An aspartate on one of the target's helices, followed directly by a glutamate, gave this site its most recognizable feature: a pair of negative charges just beyond a patch of hydrophobic side chains. The target was a Streptomyces serine/threonine protein kinase, possibly only one domain of it, and the binder was a nanobody. Nothing was measured: the structures were computed, and each change's effect was inferred from how a structure prediction model rated the interface.

Target sequence: MTTTRSGVRIDADSTTMNTAVPGPWALKRAVLHDELGGEPHFVRYAAADGTALRVICRAATDTGTALPANELATAFVRRATGQVLARPLRGPVVVLGAGRVGGLWRSGDLTDFHRALLYSLARERGCPGDWEVAL

Starting nanobody: QVQLQESGGGLVQPGGSLRLSCAASGSTAGFYAMGWYRQAPGKQREQVATINRYGITVYADSVKGRFTISRDNAKNTVYLQMNSLKPEDTAVYYCNADLQVFANFPRTSWGQGTQVTVSS

Residues are numbered sequentially along each chain, without an antibody numbering scheme. In the starting model, the binder's Tyr32, Arg53 and Tyr54 surrounded that aspartate, target Asp34. The binder's CDR3 reached target Arg9 and Asp11, while its framework touched target Asn18 and Trp131. Each step altered the working design, the best found up to that point, and was compared with it.

The first step made two changes in CDR2, Asn52Ile and Ile56Asn, which were predicted to destabilize the complex greatly. Asn52 had only grazed target Val31, whereas Ile56 had rested against target Pro22 and Leu27. The model could not place the variant reliably, so its new contacts were unknown. A polar amide probably suited that hydrophobic patch poorly, though the change at 52 may have contributed. The starting sequence remained the working design.

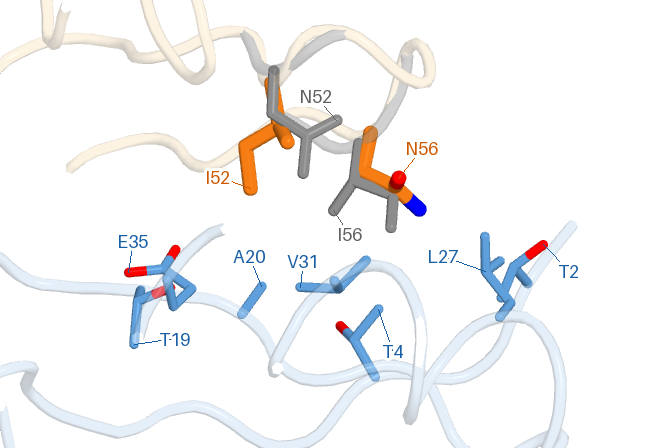
Ile56Asn and Asn52Ile overlaid on the earlier pose near target Ala20, Leu27 and Val31, with old side chains in gray, new ones in orange and target residues in blue. Each close-up shows one of several predicted models, with close polar atoms joined by dashes; a bond that most other predictions lack is treated as absent in the text.

Next came Tyr32Gln in CDR1 with Asn52Tyr and Tyr54Leu in CDR2. By the model, this variant was far less likely to bind, and it was dropped. Tyr32 had lain against target Asp34 and Glu35, hydrogen bonding to the latter. Tyr54 had covered target Leu27, Ala30 and Val31 and hydrogen bonded to Asp34. No dependable structure emerged, but leucine may have lacked the breadth of an aromatic ring, and the much larger side chain at 52 may have crowded the loop.

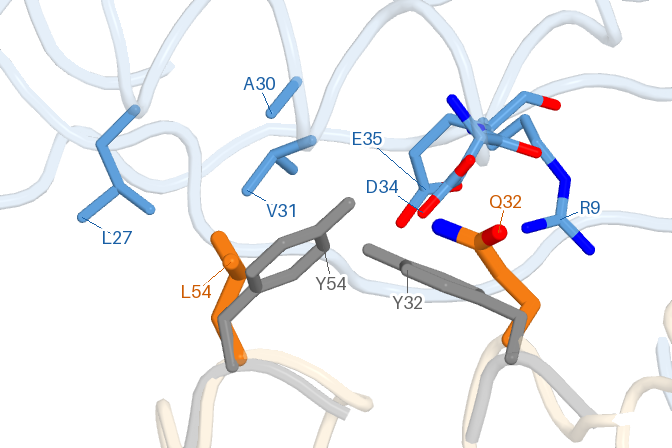
Tyr54Leu and Tyr32Gln overlaid on the earlier pose beside target Leu27, Val31, Asp34 and Glu35.

The third step paired Tyr32His with Ile56Met, and the prediction was a much less stable complex. Histidine is shorter than tyrosine and might not have reached target Glu35. Methionine kept the hydrophobic character facing target Pro22 and Leu27, but is more flexible than branched isoleucine. With the binder's position left uncertain, neither explanation could be checked, and neither change was kept.

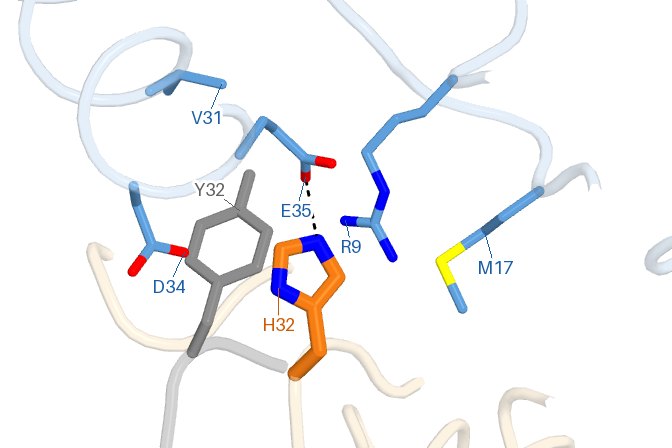
Tyr32His near target Val31, Asp34 and Glu35.

Ile56Val was then tried with two CDR3 changes, Asp98Ile and Arg107Lys. The model rated binding as much less likely, and the binder shifted on the target. Val56 touched target Ala20 in place of Pro22 and Leu27. Ile98 met target Met17 but could not form the salt bridge that Asp98 had made with target Arg9. Arg107 had lain along that same arginine, formed a salt bridge with target Asp11 and hydrogen bonded to the backbone of target Glu35; Lys107 held no consistent contact. Losing this polar network plausibly let the binder slip. The working design stayed as it was.

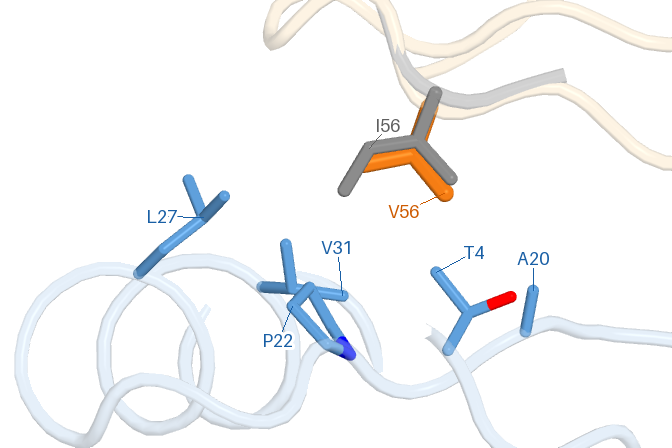
Ile56Val among target Ala20, Pro22, Leu27 and Val31.

The fifth step combined Arg53Tyr in CDR2 with Asp98Glu and Gln100His in CDR3. A large destabilization was predicted, with no trustworthy arrangement of the two chains. Tyrosine removed the positive charge that had paired with target Asp34. Glutamate preserved the charge facing target Arg9, but its extra length might have brought it closer to the similarly charged target Glu35. Gln100 had been only marginally in contact with target Asp34. All three changes were discarded.

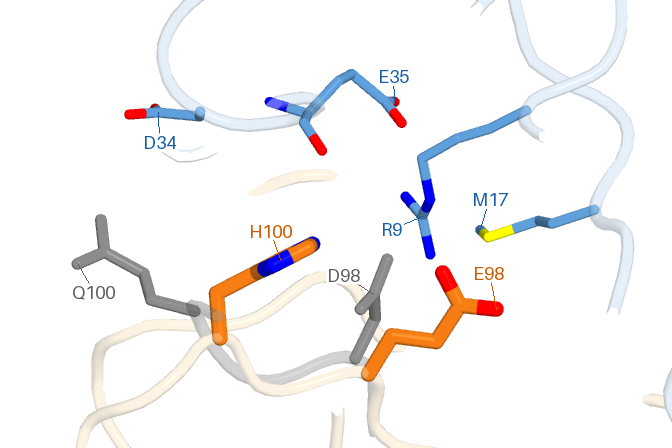
Asp98Glu and Gln100His overlaid on the earlier pose near target Arg9, Met17, Asp34 and Glu35.

Tyr32Lys, Tyr54Asn and the CDR2 change Val58Ser followed, leaving the nanobody far less likely to bind according to the model. Lysine might have seemed a natural partner for target Asp34 and Glu35. However, the variant also put small polar groups where Tyr54 had covered the target's hydrophobic helix face and Val58 had touched target Thr19 and Ala20. The loss of nonpolar surface may have outweighed any attraction, although the binder's placement was too uncertain to tell. The variant was set aside.

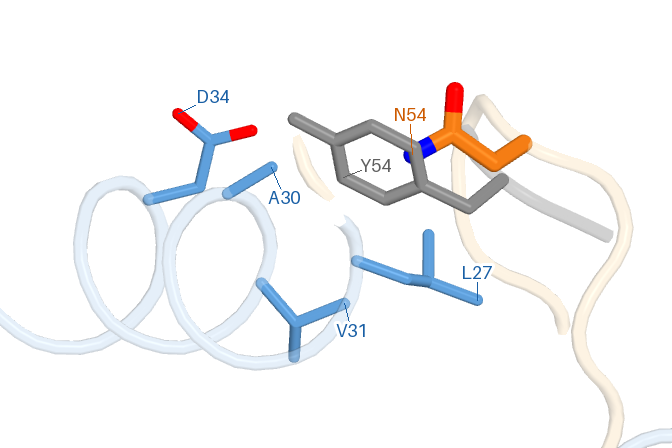
Tyr54Asn overlaid on the earlier pose against target Leu27, Ala30, Val31 and Asp34.

In the seventh step, Tyr32His and Tyr54Arg were predicted to destabilize the complex. The nanobody moved to a different part of the target. His32 now touched target Thr51, Thr111 and Phe113, while Arg54 formed a salt bridge with target Asp49 and a hydrogen bond to the backbone of target Ala80. The move suggested that the original site no longer suited the altered loops, even with target Asp34 available to the new arginine. The starting design was retained.

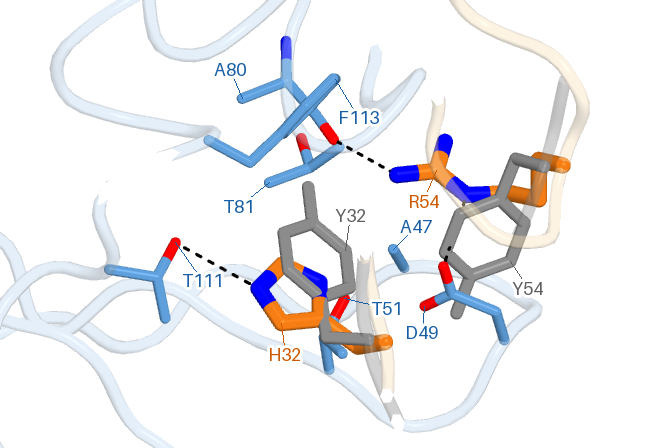
Tyr54Arg and Tyr32His near target Asp49, Thr51, Ala80 and Phe113, with the old binder overlaid on the new pose.

Arg53Leu and Arg107Lys made up the eighth step, which sharply lowered the predicted likelihood of binding and was not kept. The model settled on no clear binding mode. Leucine could not replace the salt bridge to target Asp34. Lysine retained its charge but lacked arginine's flat guanidinium group, which can stack against another arginine while donating hydrogen bonds in several directions. That geometry may have been what let Arg107 engage target Arg9, Asp11 and Glu35 together.

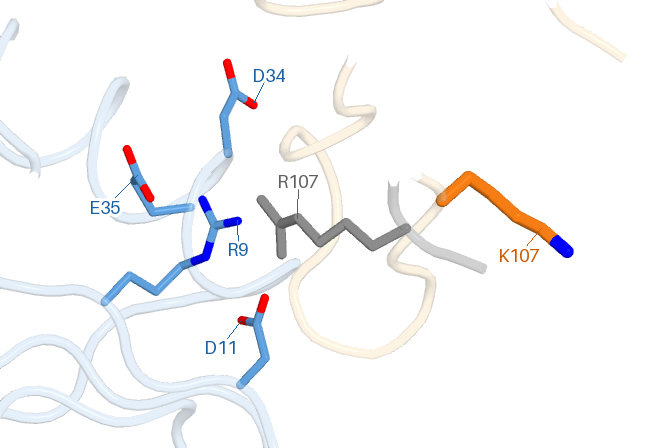
Arg107Lys overlaid on the earlier pose near target Arg9, Asp11 and Glu35.

The ninth step brought together Tyr32Ile, Val58Phe and, in CDR3, Val101Phe. These were predicted to stabilize the complex. Val101 had had no regular partner, but Phe101 reached target Gly37, Leu67 and Pro92. Phe58 lay against target Asn18 in place of Thr19 and Ala20. Ile32 still touched target Asp34 but gave up the hydrogen bond to Glu35, and the binder's Tyr54 lost its contact and hydrogen bond with Asp34.

Those hydrogen bonds were evidently dispensable in this combination, so their loss alone was an unlikely explanation for the earlier results. The new hydrophobic contact at 101 was a plausible source of the gain, though its effect was not isolated. All three changes entered the working design.

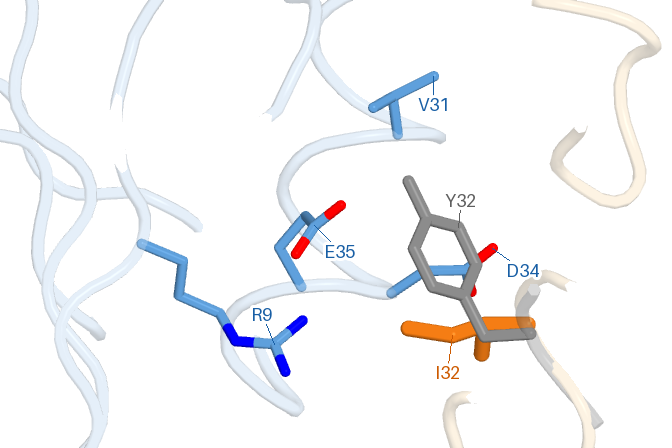
Tyr32Ile beside target Val31, Asp34 and Glu35.

On this background, Asn52Phe, Asp98Leu and Arg107Lys were predicted to destabilize the complex severely. Asp98 had been touching target Met17 as well as pairing with target Arg9. Leucine might have suited the methionine and eased repulsion from target Glu35, but it sacrificed the salt bridge. The variant also lost the guanidinium at 107 and added bulk at 52, where asparagine had just brushed target Val31. No reliable complex was available to separate these effects, and the working design was unchanged.

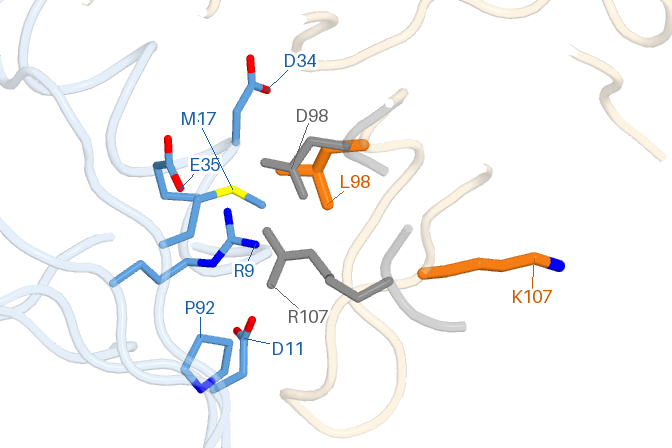
Asp98Leu and Arg107Lys overlaid on the earlier pose near target Arg9, Asp11, Met17 and Glu35.

The eleventh step made two CDR3 changes, Phe101Tyr and Thr108Ala, and by the model the nanobody became more likely to bind. Tyr101 kept a ring against target Leu67 and Pro92 but no longer touched Gly37. Thr108 had only skimmed target Met17, and Ala108 had no lasting contact. Elsewhere, the binder's framework residues Tyr37 and Arg45 gained contact with target Trp131. The local contacts did not explain the gain, which may have reflected a subtle reseating of the framework. Both changes were carried forward.

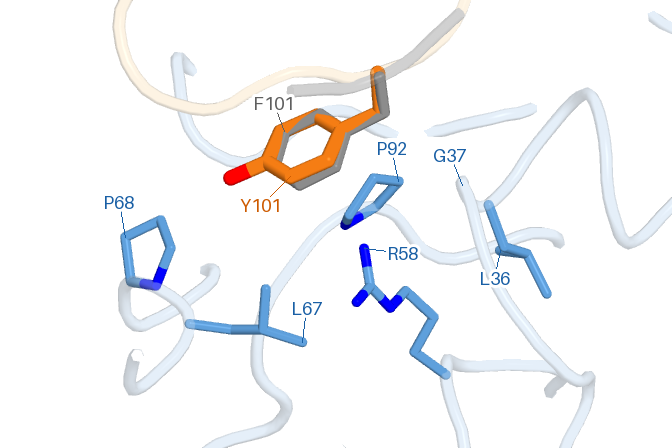
Phe101Tyr near target Gly37, Leu67 and Pro92.

Tyr54Asp and Tyr101Val came next, and the modelled complex was greatly destabilized, with no well-defined placement of the binder. Aspartate put a negative charge where a ring had covered target Leu27, Ala30 and Val31, close to the acidic target Asp34. Valine was probably too short to reach target Leu67 and Pro92. The starting design had tolerated valine there, which made position 54 the stronger suspect. Both tyrosines were retained.

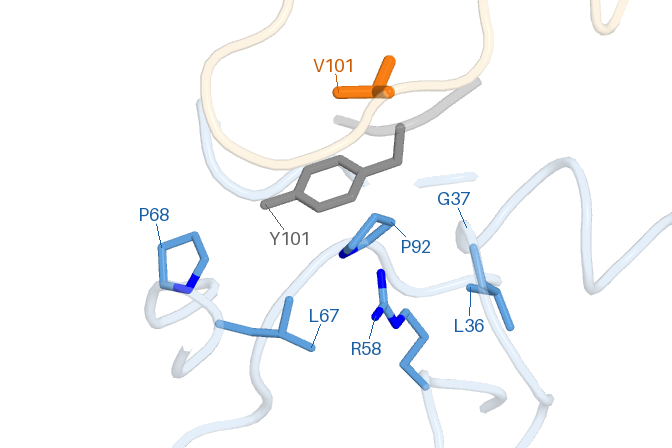
Tyr101Val overlaid on the earlier pose near target Gly37, Leu67 and Pro92.

The thirteenth step introduced Tyr54Gly and Phe58Gly. Binding became far less likely in the prediction, and the variant was rejected. Glycine left no side chain to cover the target's helix face or to lie against target Asn18. The paired glycines may also have loosened CDR2, though the predicted structure was too doubtful to show it.

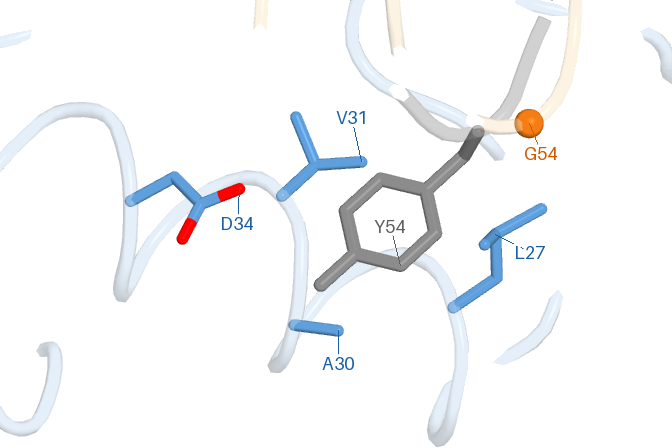
Tyr54Gly overlaid on the earlier pose by target Leu27, Ala30, Val31 and Asp34.

Asn52Phe, Phe58Val and Arg107Lys were tested together in the fourteenth step, which was predicted to cause a large loss of stability. The model again failed to dock the binder convincingly. Valine removed the ring beside target Asn18, but had been compatible with the starting complex. Bulk near target Val31 or disruption around target Arg9 and Asp11 therefore seemed likelier causes. The working design stood.

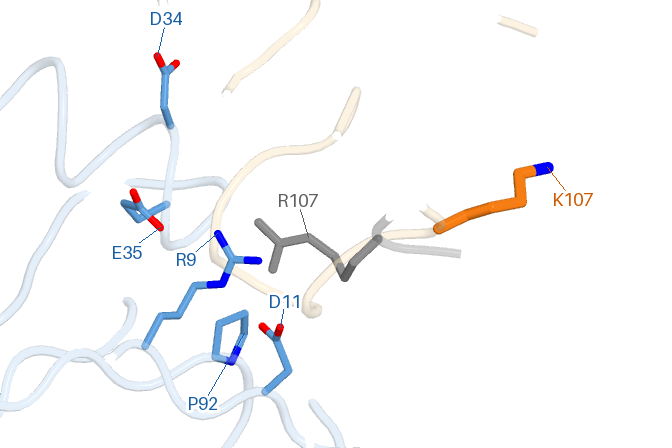
Arg107Lys overlaid on the earlier pose beside target Arg9, Asp11 and Glu35.

The fifteenth step made the changes Ile32Leu, Phe58Leu and Tyr101Phe, and the model judged the variant less likely to bind. Leu32 still touched target Asp34, Leu58 met target Asn18 and Thr19, and Phe101 stayed against target Leu67 and Pro92. In the framework, Gln47 gained contact with target Val133, while Arg45 lost contact with target Trp131. The edited positions offered little explanation, but the tryptophan contact had now come and gone along with Tyr101, hinting at an effect on how the binder sat. These changes were not adopted.

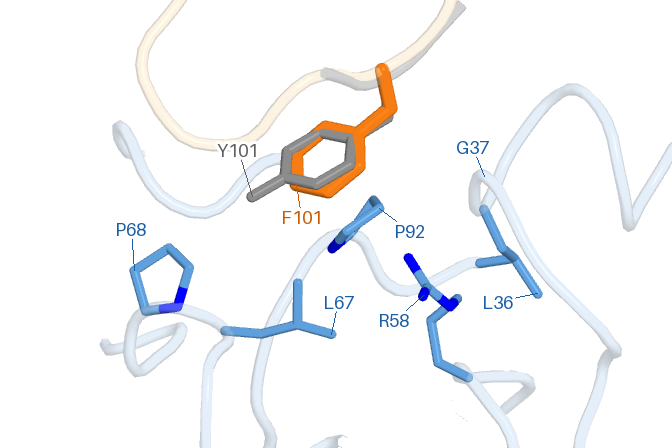
Tyr101Phe next to target Leu67, Pro68 and Pro92.

The best design overall came from the eleventh step and differed from the start by Tyr32Ile, Val58Phe, Val101Tyr and Thr108Ala. It was predicted to form a more stable complex than the starting nanobody, and the model was confident in its interface.

Final nanobody: QVQLQESGGGLVQPGGSLRLSCAASGSTAGFIAMGWYRQAPGKQREQVATINRYGITFYADSVKGRFTISRDNAKNTVYLQMNSLKPEDTAVYYCNADLQYFANFPRASWGQGTQVTVSS

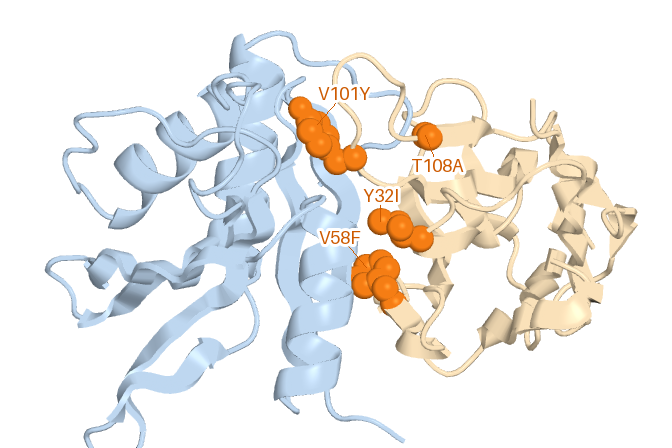
The whole final complex, with the target in pale blue, the binder in pale orange and the side chains that differ from the start as orange spheres.

The predictions favored a binder that covered the target's hydrophobic patches while matching its charges. Tyr54 lay over target Leu27, Ala30 and Val31, Ile56 met target Pro22 and Leu27, and Tyr101 reached target Leu67 and Pro92. Among the charged residues, Arg53 paired with target Asp34, Asp98 with target Arg9, and Arg107 with target Asp11 and the Glu35 backbone. Compact, nonpolar Ile32 sufficed beside target Asp34. Phe58 and the hydrogen bonding Gln47 met target Asn18, while framework residues Tyr37, Arg45 and Trp110 gathered around target Trp131.

Every step combined changes, so preferences at single positions remained inferences. With that limit, the predictions favored aromatic rings at 54, 58 and 101, isoleucine at 32 and 56, arginine at 53 and 107, and aspartate at 98. They argued against large hydrophobic residues at 52, small or charged replacements for Tyr54, removing the salt bridges, and treating lysine as a substitute for Arg107.